Client: Which surface of the bacterial transcriptional regulator MraZ does this minibinder cover?

Consultant: Its three helices cover several strands, their neighbouring loops and the helical region near the target's C-terminus. The structures and binding changes we discuss are computational predictions rather than observations.

Client: The target sequence is: MGSVTGTYEHSIDAKGRLFIPAKLREELGDTFYLAMGVDTCLAIYPQESWDRFTEKFASLPVSKSKDMRSLFANAVKCVPDSQGRIVIPQRLRTYADLEKDVVIIGVHNRAEIWSAARWNSEEEEMTPEKMAALMDSLGM

The 80-residue starting binder is: SLTVEEAFARVSSLFEELKGDEPADLAIRFYRGYLARQSRLEREGSARARERRARLEAETQATFLRMVERLEAKRRRRQQ

Predicted structure:
């Protein structure tokens, strides 16, 4: 149905707040969840995507879900303020190595927040040619 | 013709319908790499970088469109 897309460059202010662009807020909805991402980034899940994500892990044995308990314990339900900003807790900023400048990207079922320094320094690993070859190997 | 963003969204929706979790993660990783590369080339700003941005966009678009075509064909076969 709806898809979260785009690339946005913004900055975290002195109070730890980050502006979420209006177009992105349309895609994310009025409330959403901020959580640790997989690759040293933060993830912003629309309510529906968050519910699906947590249902998948709620069915796991406790021993296999230990790392997920930390993720859930540090997740924050966000409602943007009147200026469209959310507070990013220090723990989450530290986890994702966030400084002042960040890049927000949409990746369909969620948005991700990356340190601008990490975003700009990483070299792309997947080229169109490599992706096409991988698709063939997977029968796609 | 679809933009890269539209084609990526279409691919992602098709993977959700066909319940292909692993390939969906791959599509997201591919799209993320495209965005990062475009950002780097945009900052460079040279005439050569602009040409490479256009080429990367066209190649990425074509790759996503091929994925759409294959996934739609797979969906049709499931209905047979």
């Amino acid at each position: 149905m709806g898809s979260v897309t785009g690339t946005y460059e913004h900055s975290i202010d002195a109070k730890g707040r980050l502006f979420i662009p209006a177009k992105l807020r349309e895609e994310l909805g009025d409330t959403f969840y901020l959580a640790m991402g997989v690759d040293t980034c933060l993830a912003i899940y629309p309510q529906e995507s968050w519910d699906r994500f947590t249902e998948k892990f709620a069915s796991l044995p406790v021993s296999k879900s230990k790392d997920m308990r930390s993720l859930f314990a540090n997740a924050v339900k966000c409602v943007p303020d009147s200026q469209g900003r959310i507070v990013i807790p220090q723990r989450l900023r530290t986890y994702a190595d966030l400084e002042k400048d960040v890049v927000i990207i949409g990746v369909h079922n969620r948005a991700e927040i990356w340190s601008a320094a990490r975003w700009n320094s990483e070299e792309e690993e997947m080229t169109p040619e490599k992706m096409a070859a991988l698709m063939d190997s997977l029968g796609m | 013709s679809l933009t890269v963003e539209e084609a990526f969204a279409r691919v992602s929706s098709l993977f959700e319908e066909l319940k292909g979790d692993e390939p969906a993660d791959l599509a997201i990783r591919f799209y993320r790499g495209y965005l990062a590369r475009q950002s780097r080339l945009e900052r460079e700003g040279s005439a050569r970088a602009r040409e490479r941005r256009a080429r990367l966009e066209a190649e990425t678009q074509a790759t996503f469109l091929r994925m759409v075509e294959r996934l739609e064909a797979k969906r049709r076969r499931r209905q047979q």

Is binding preserved, improved or reduced by the binder mutation Asp25Glu? Asp25, in helix 2, has no steady target contact.

Consultant: Greatly improved, in the prediction, and this becomes the working design. Glu25 forms a salt bridge with target Arg110. Its extra methylene probably brings the negative charge within easier reach.

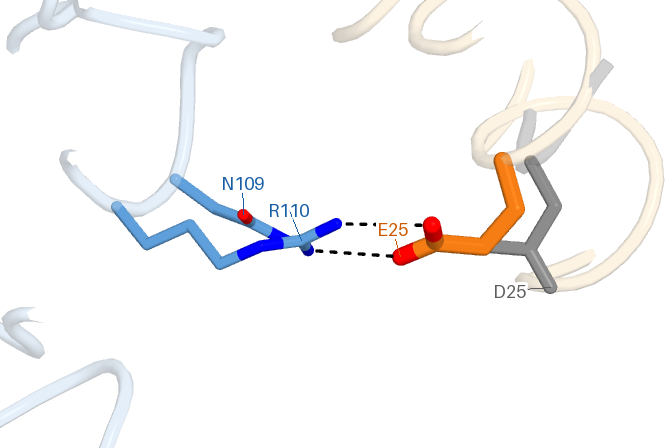
Asp25Glu is shown with target Asn109 and Arg110, with the old side chain gray, the new one orange and target residues blue. Throughout, dashed lines are the polar contacts of just the one model drawn; the text follows the consensus of the predictions, so the two can differ.

Client: Tyr31, in helix 2, only grazes target Gly106 and Val107. Up, down or flat for Tyr31Ile?

Consultant: Predicted binding goes far down, so Tyr31 stays. Isoleucine still grazes Val107, while binder Glu5 loses its hydrogen bond to target Thr5. Such sparse contacts hardly explain so large a drop.

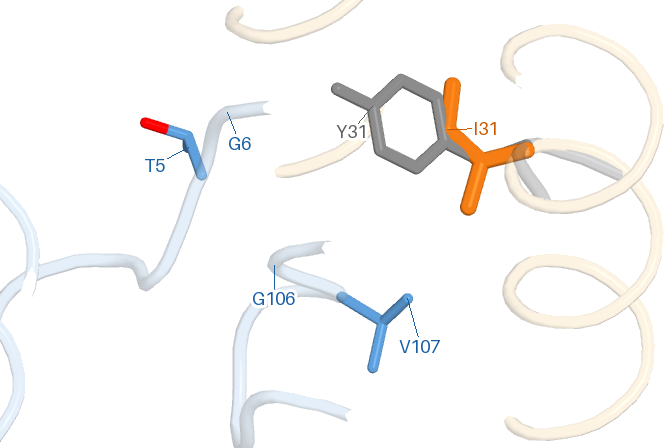
Tyr31Ile is shown with target Thr5, Gly6, Gly106 and Val107.

Client: Ser12, in helix 1, rests against target His108. Is Ser12Ala expected to increase affinity?

Consultant: Yes, an increase is expected, and Ala12 joins Glu25 in the working design. It keeps the His108 contact, while binder Phe15 and Lys19 pick up target Leu138. Alanine's preference for helices may help.

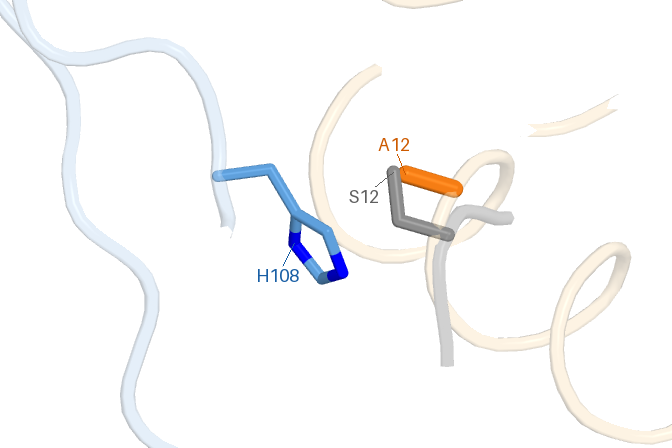
Ser12Ala is shown with target His108.

Client: Could Tyr31Leu, at that light contact with target Gly106 and Val107, cost some grip?

Consultant: Yes, the modelled grip loosens sharply, and we keep tyrosine. Leucine does sit against Val107, so touching it is apparently insufficient. The aromatic ring may fill space or support the binder's fold in a way neither branched side chain can.

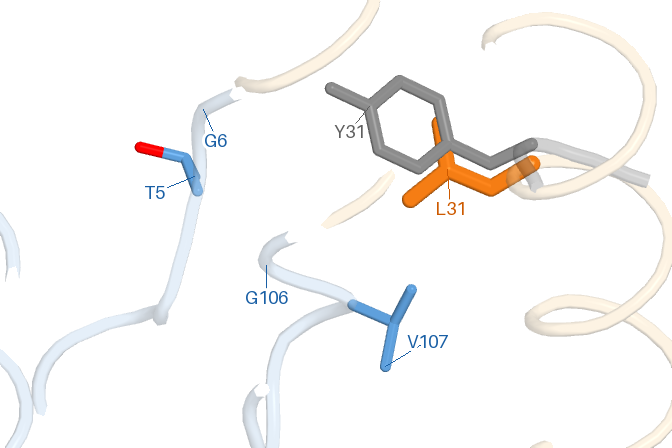
Tyr31Leu appears beside target Thr5, Gly6, Gly106 and Val107.

Client: In helix 2, Phe30 lies against target Met126, Thr127, Pro128 and Met131, and Leu35 against target Ile105 and Trp119. Arg40 meets target Asn120 and hydrogen-bonds to the Glu122 backbone. Does Phe30Glu/Leu35Asn/Arg40Leu preserve, improve or reduce binding?

Consultant: It greatly reduces predicted binding and is set aside. Glu30 retains only Met126, Asn35 keeps both neighbours, and Leu40 loses the hydrogen bond. Polar groups probably suit these greasy patches poorly, but this round cannot apportion the loss.

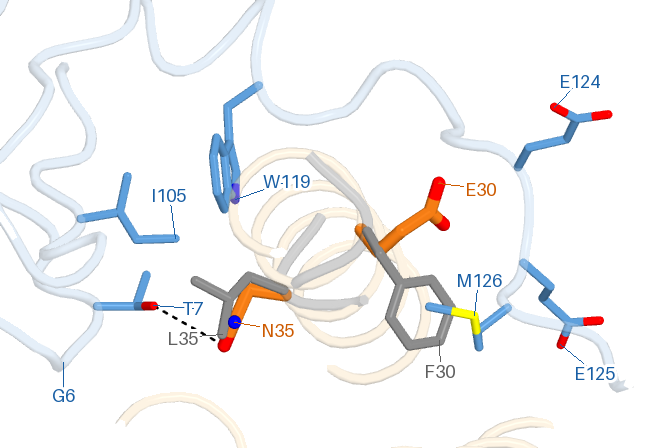
Phe30Glu and Leu35Asn are shown with target Gly6, Thr7, Ile105, Trp119 and Met126.

Client: Up, down or flat for Glu25Asp/Arg29Thr/Arg40Pro? The old residues engage target Arg110, Glu124 and Asn120/Glu122, respectively.

Consultant: Far down, as computed, so the working design stands. Asp25 bridges to Arg110, but Thr29 trades the Glu124 salt bridge for contact with target Met126, and Pro40 has no steady partner. Proline may also distort helix 2, though all three mutations could contribute.

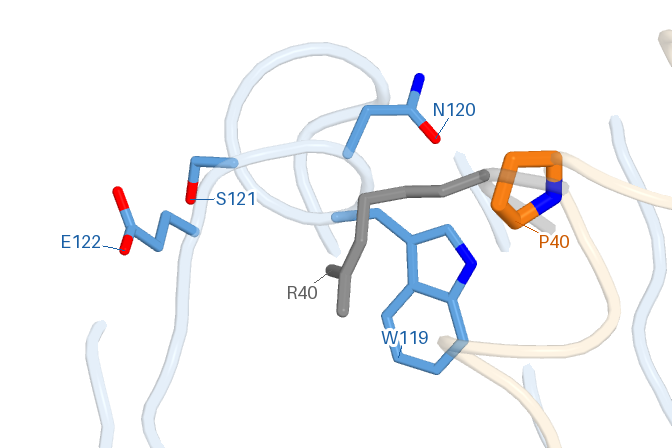
Arg40Pro is shown with target Trp119, Asn120, Ser121 and Glu122.

Client: Is Glu25Asp alone, shortening the partner of target Arg110, expected to raise affinity?

Consultant: No, a decrease is expected, and Glu25 stays. Aspartate makes the salt bridge here, although it lacks one in the starting design. I infer that the shorter side chain holds it less comfortably.

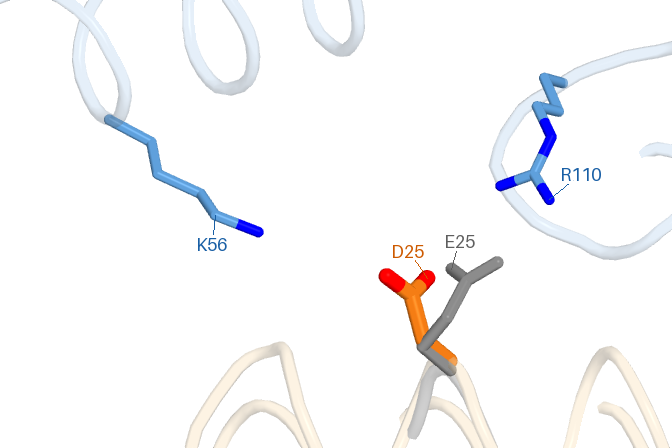
Glu25Asp is shown with target Lys56 and Arg110.

Client: Could Phe8Gln/Arg29His/Tyr31Phe cost grip? Phe8, in helix 1, covers target Val107 and His108, Arg29 pairs with target Glu124, and Tyr31 brushes target Gly106 and Val107.

Consultant: Yes, the predicted grip loosens greatly, and none is kept. This variant cannot be placed reliably on the target, so its contacts offer no explanation.

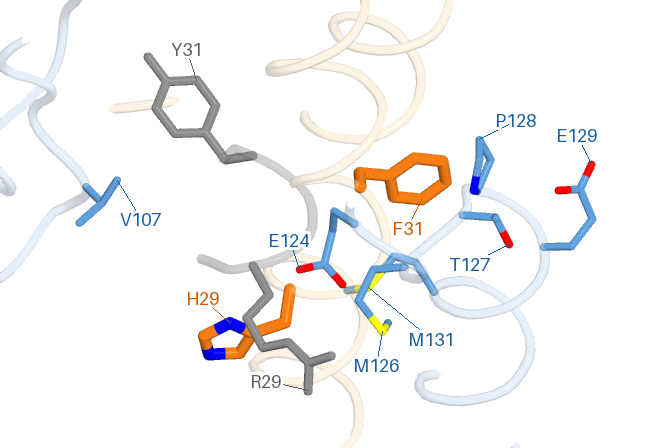
Arg29His and Tyr31Phe, overlaid on the working design's pose, appear with target Val107, Glu124, Met126, Pro128 and Met131.

Client: Ser39, in helix 2, hydrogen-bonds to target Trp119. Is binding preserved, improved or reduced with Ser39Met?

Consultant: Preserved, by prediction, so the working design is unchanged. Methionine gives up the hydrogen bond but touches target Thr7, Glu9, Val103 and Trp119. Broader packing plausibly offsets the lost bond.

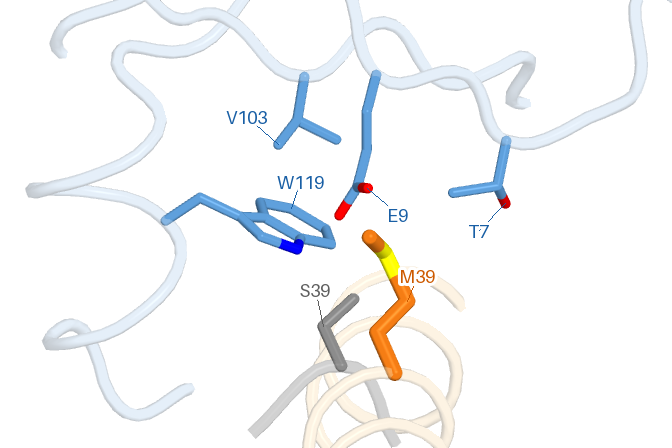
Ser39Met is shown with target Thr7, Glu9, Val103 and Trp119.

Client: Lys74, in helix 3, leans on target Met140. Up, down or flat for Lys74Ala?

Consultant: Flat in the model, and lysine stays. Alanine scarcely reaches Met140, suggesting that this contact contributes little.

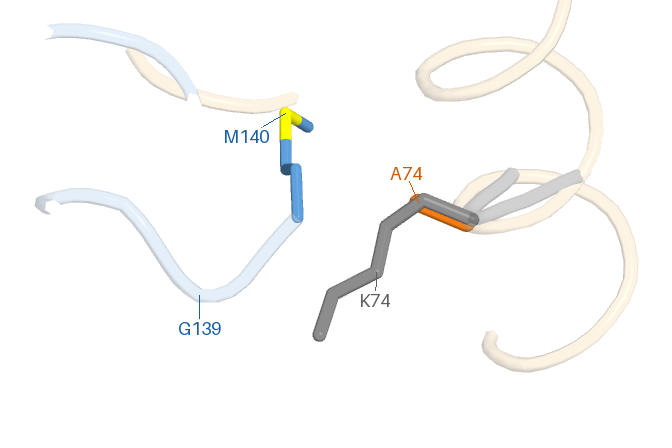
Lys74Ala is shown with target Gly139 and Met140.

Client: Should we expect higher affinity from Glu25Asn, at the salt bridge to target Arg110?

Consultant: No, a large decrease is expected, so we keep Glu25. Asparagine finds no steady partner. It is about as long as aspartate but neutral, so the series suggests that charge and reach both matter.

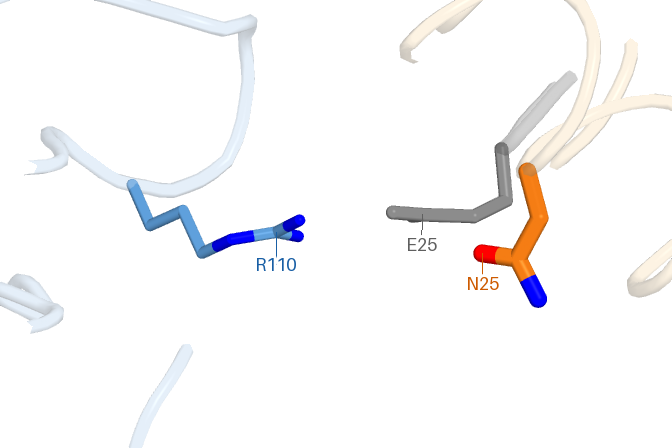
Glu25Asn is shown with target Arg110.

Client: Could Arg40Pro by itself cost grip, given arginine's contacts with target Asn120 and Glu122?

Consultant: Yes, the computed grip loosens, and Arg40 stays. Proline just brushes Asn120, loses the bond to the Glu122 backbone and may strain the helix. The drop is smaller than with Glu25Asp/Arg29Thr/Arg40Pro, so proline probably explains only part of that round.

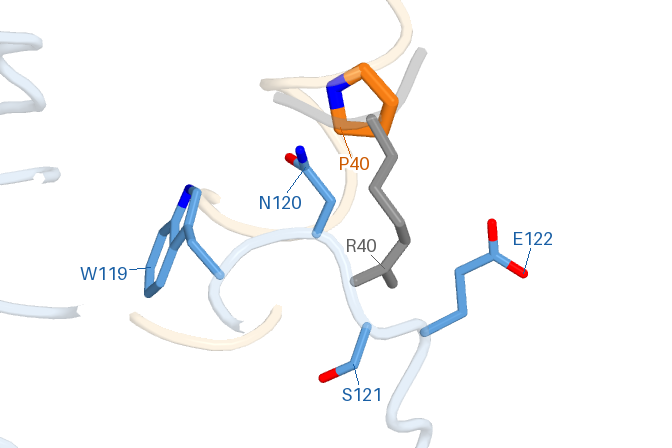
Arg40Pro appears beside target Trp119, Asn120, Ser121 and Glu122.

Client: Met67, in helix 3, nestles against target Met131 and Met135. Does Met67Ser preserve, improve or reduce binding?

Consultant: Predicted binding is preserved, and the mutation is not carried forward. Serine keeps Met135, while binder Thr63 takes up Met131, perhaps compensating.

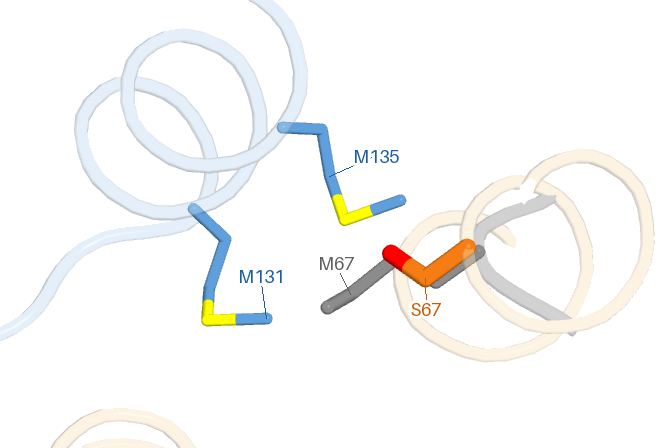
Met67Ser is shown with target Met131 and Met135.

Client: Up, down or flat for Glu5Ala/Ser13Glu/Gly33Ala? In helix 1, Glu5 hydrogen-bonds to target Thr5 and Ser13 grazes target His108. In helix 2, Gly33 grazes target Glu124.

Consultant: Flat, as predicted, leaving the working design alone. Ala5 loses Thr5, while Glu13 and Ala33 make only glancing contacts. The Thr5 bond looks dispensable, although opposing effects could cancel.

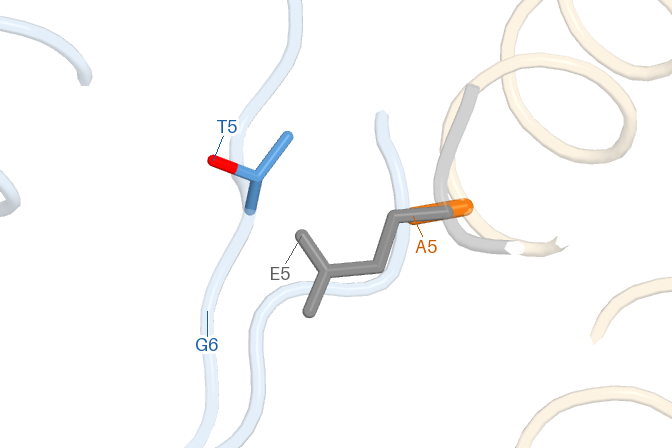
Glu5Ala is shown with target Thr5 and Gly6.

Client: Is Ala12Ser/Ser13Asp/Ser39Met expected to increase affinity? Ala12 rests on target His108, Ser13 grazes it, and Ser39 bonds to target Trp119.

Consultant: Yes, an increase is expected, and all three enter the working design. Ser12 still touches His108, Asp13 hydrogen-bonds to it, and Met39 lies against target Glu9 and Trp119. Binder Glu16 also gains a salt bridge to target Lys56. Asp13 is a tempting explanation, since single mutations favor Ala12 over serine and find Met39 neutral. But it is never tried alone, so the credit belongs to the combination.

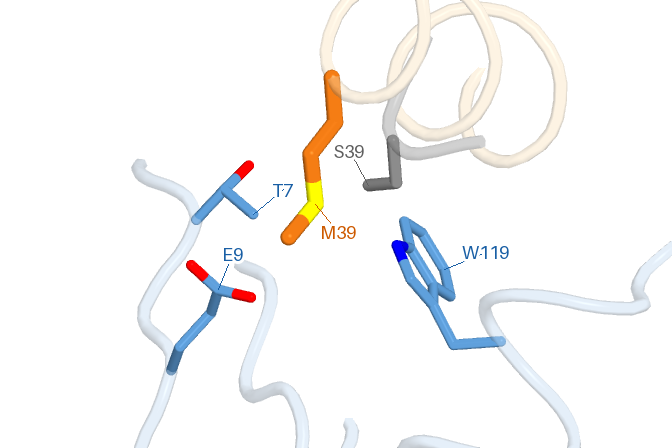
Ser39Met is shown with target Thr7, Glu9 and Trp119.

Client: Could Phe8Tyr cost grip where the ring covers target Val107 and His108?

Consultant: Yes, the modelled grip loosens, so Phe8 stays. Tyrosine keeps both contacts and adds a hydrogen bond to the Val107 backbone, but binder Glu16 and Glu25 lose their salt bridges to target Lys56 and Arg110. Accommodating the hydroxyl may shift the binder, costing more than the new bond returns.

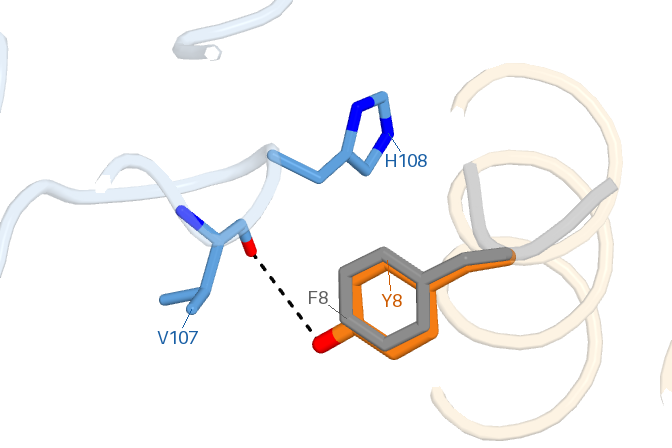
Phe8Tyr is shown with target Val107 and His108.

Client: Which design ranks best overall?

Consultant: The one differing from the start by Ser13Asp/Asp25Glu/Ser39Met. It has a confidently modelled interface and is predicted to bind far better than the start.

Its sequence is: SLTVEEAFARVSDLFEELKGDEPAELAIRFYRGYLARQMRLEREGSARARERRARLEAETQATFLRMVERLEAKRRRRQQ

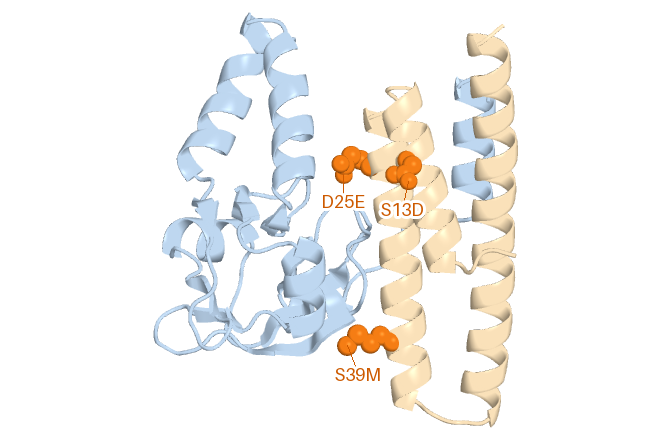
The whole final complex shows the target in pale blue and the binder in pale orange, with Ser13Asp/Asp25Glu/Ser39Met as orange spheres.

Client: So what does this target want from a binder?

Consultant: The predictions most clearly favor a long acidic side chain, glutamate, at binder position 25, facing target Arg110. Around target Val107 and His108 they favor Phe8 and Tyr31, although contacts leave the importance of Tyr31 unexplained. Asp13 and Met39 are favored together with Ser12.

Helix 2 carries much of the modelled interface. Hydrophobic Phe30 and Leu35 cover the target's Met126 and Trp119 patches, though they are only changed in combination, and Arg40 is preferred to proline. Binder Arg32 pairs with target Asp39 and Glu112 but is never varied. In helix 3, positions 67 and 74 each tolerate a smaller side chain.

The predictions argue against shortening or neutralizing Glu25, putting isoleucine or leucine at 31, placing proline at 40, and probably making the hydrophobic positions polar. They also disfavor tyrosine at 8, where a new hydrogen bond comes with lost salt bridges elsewhere.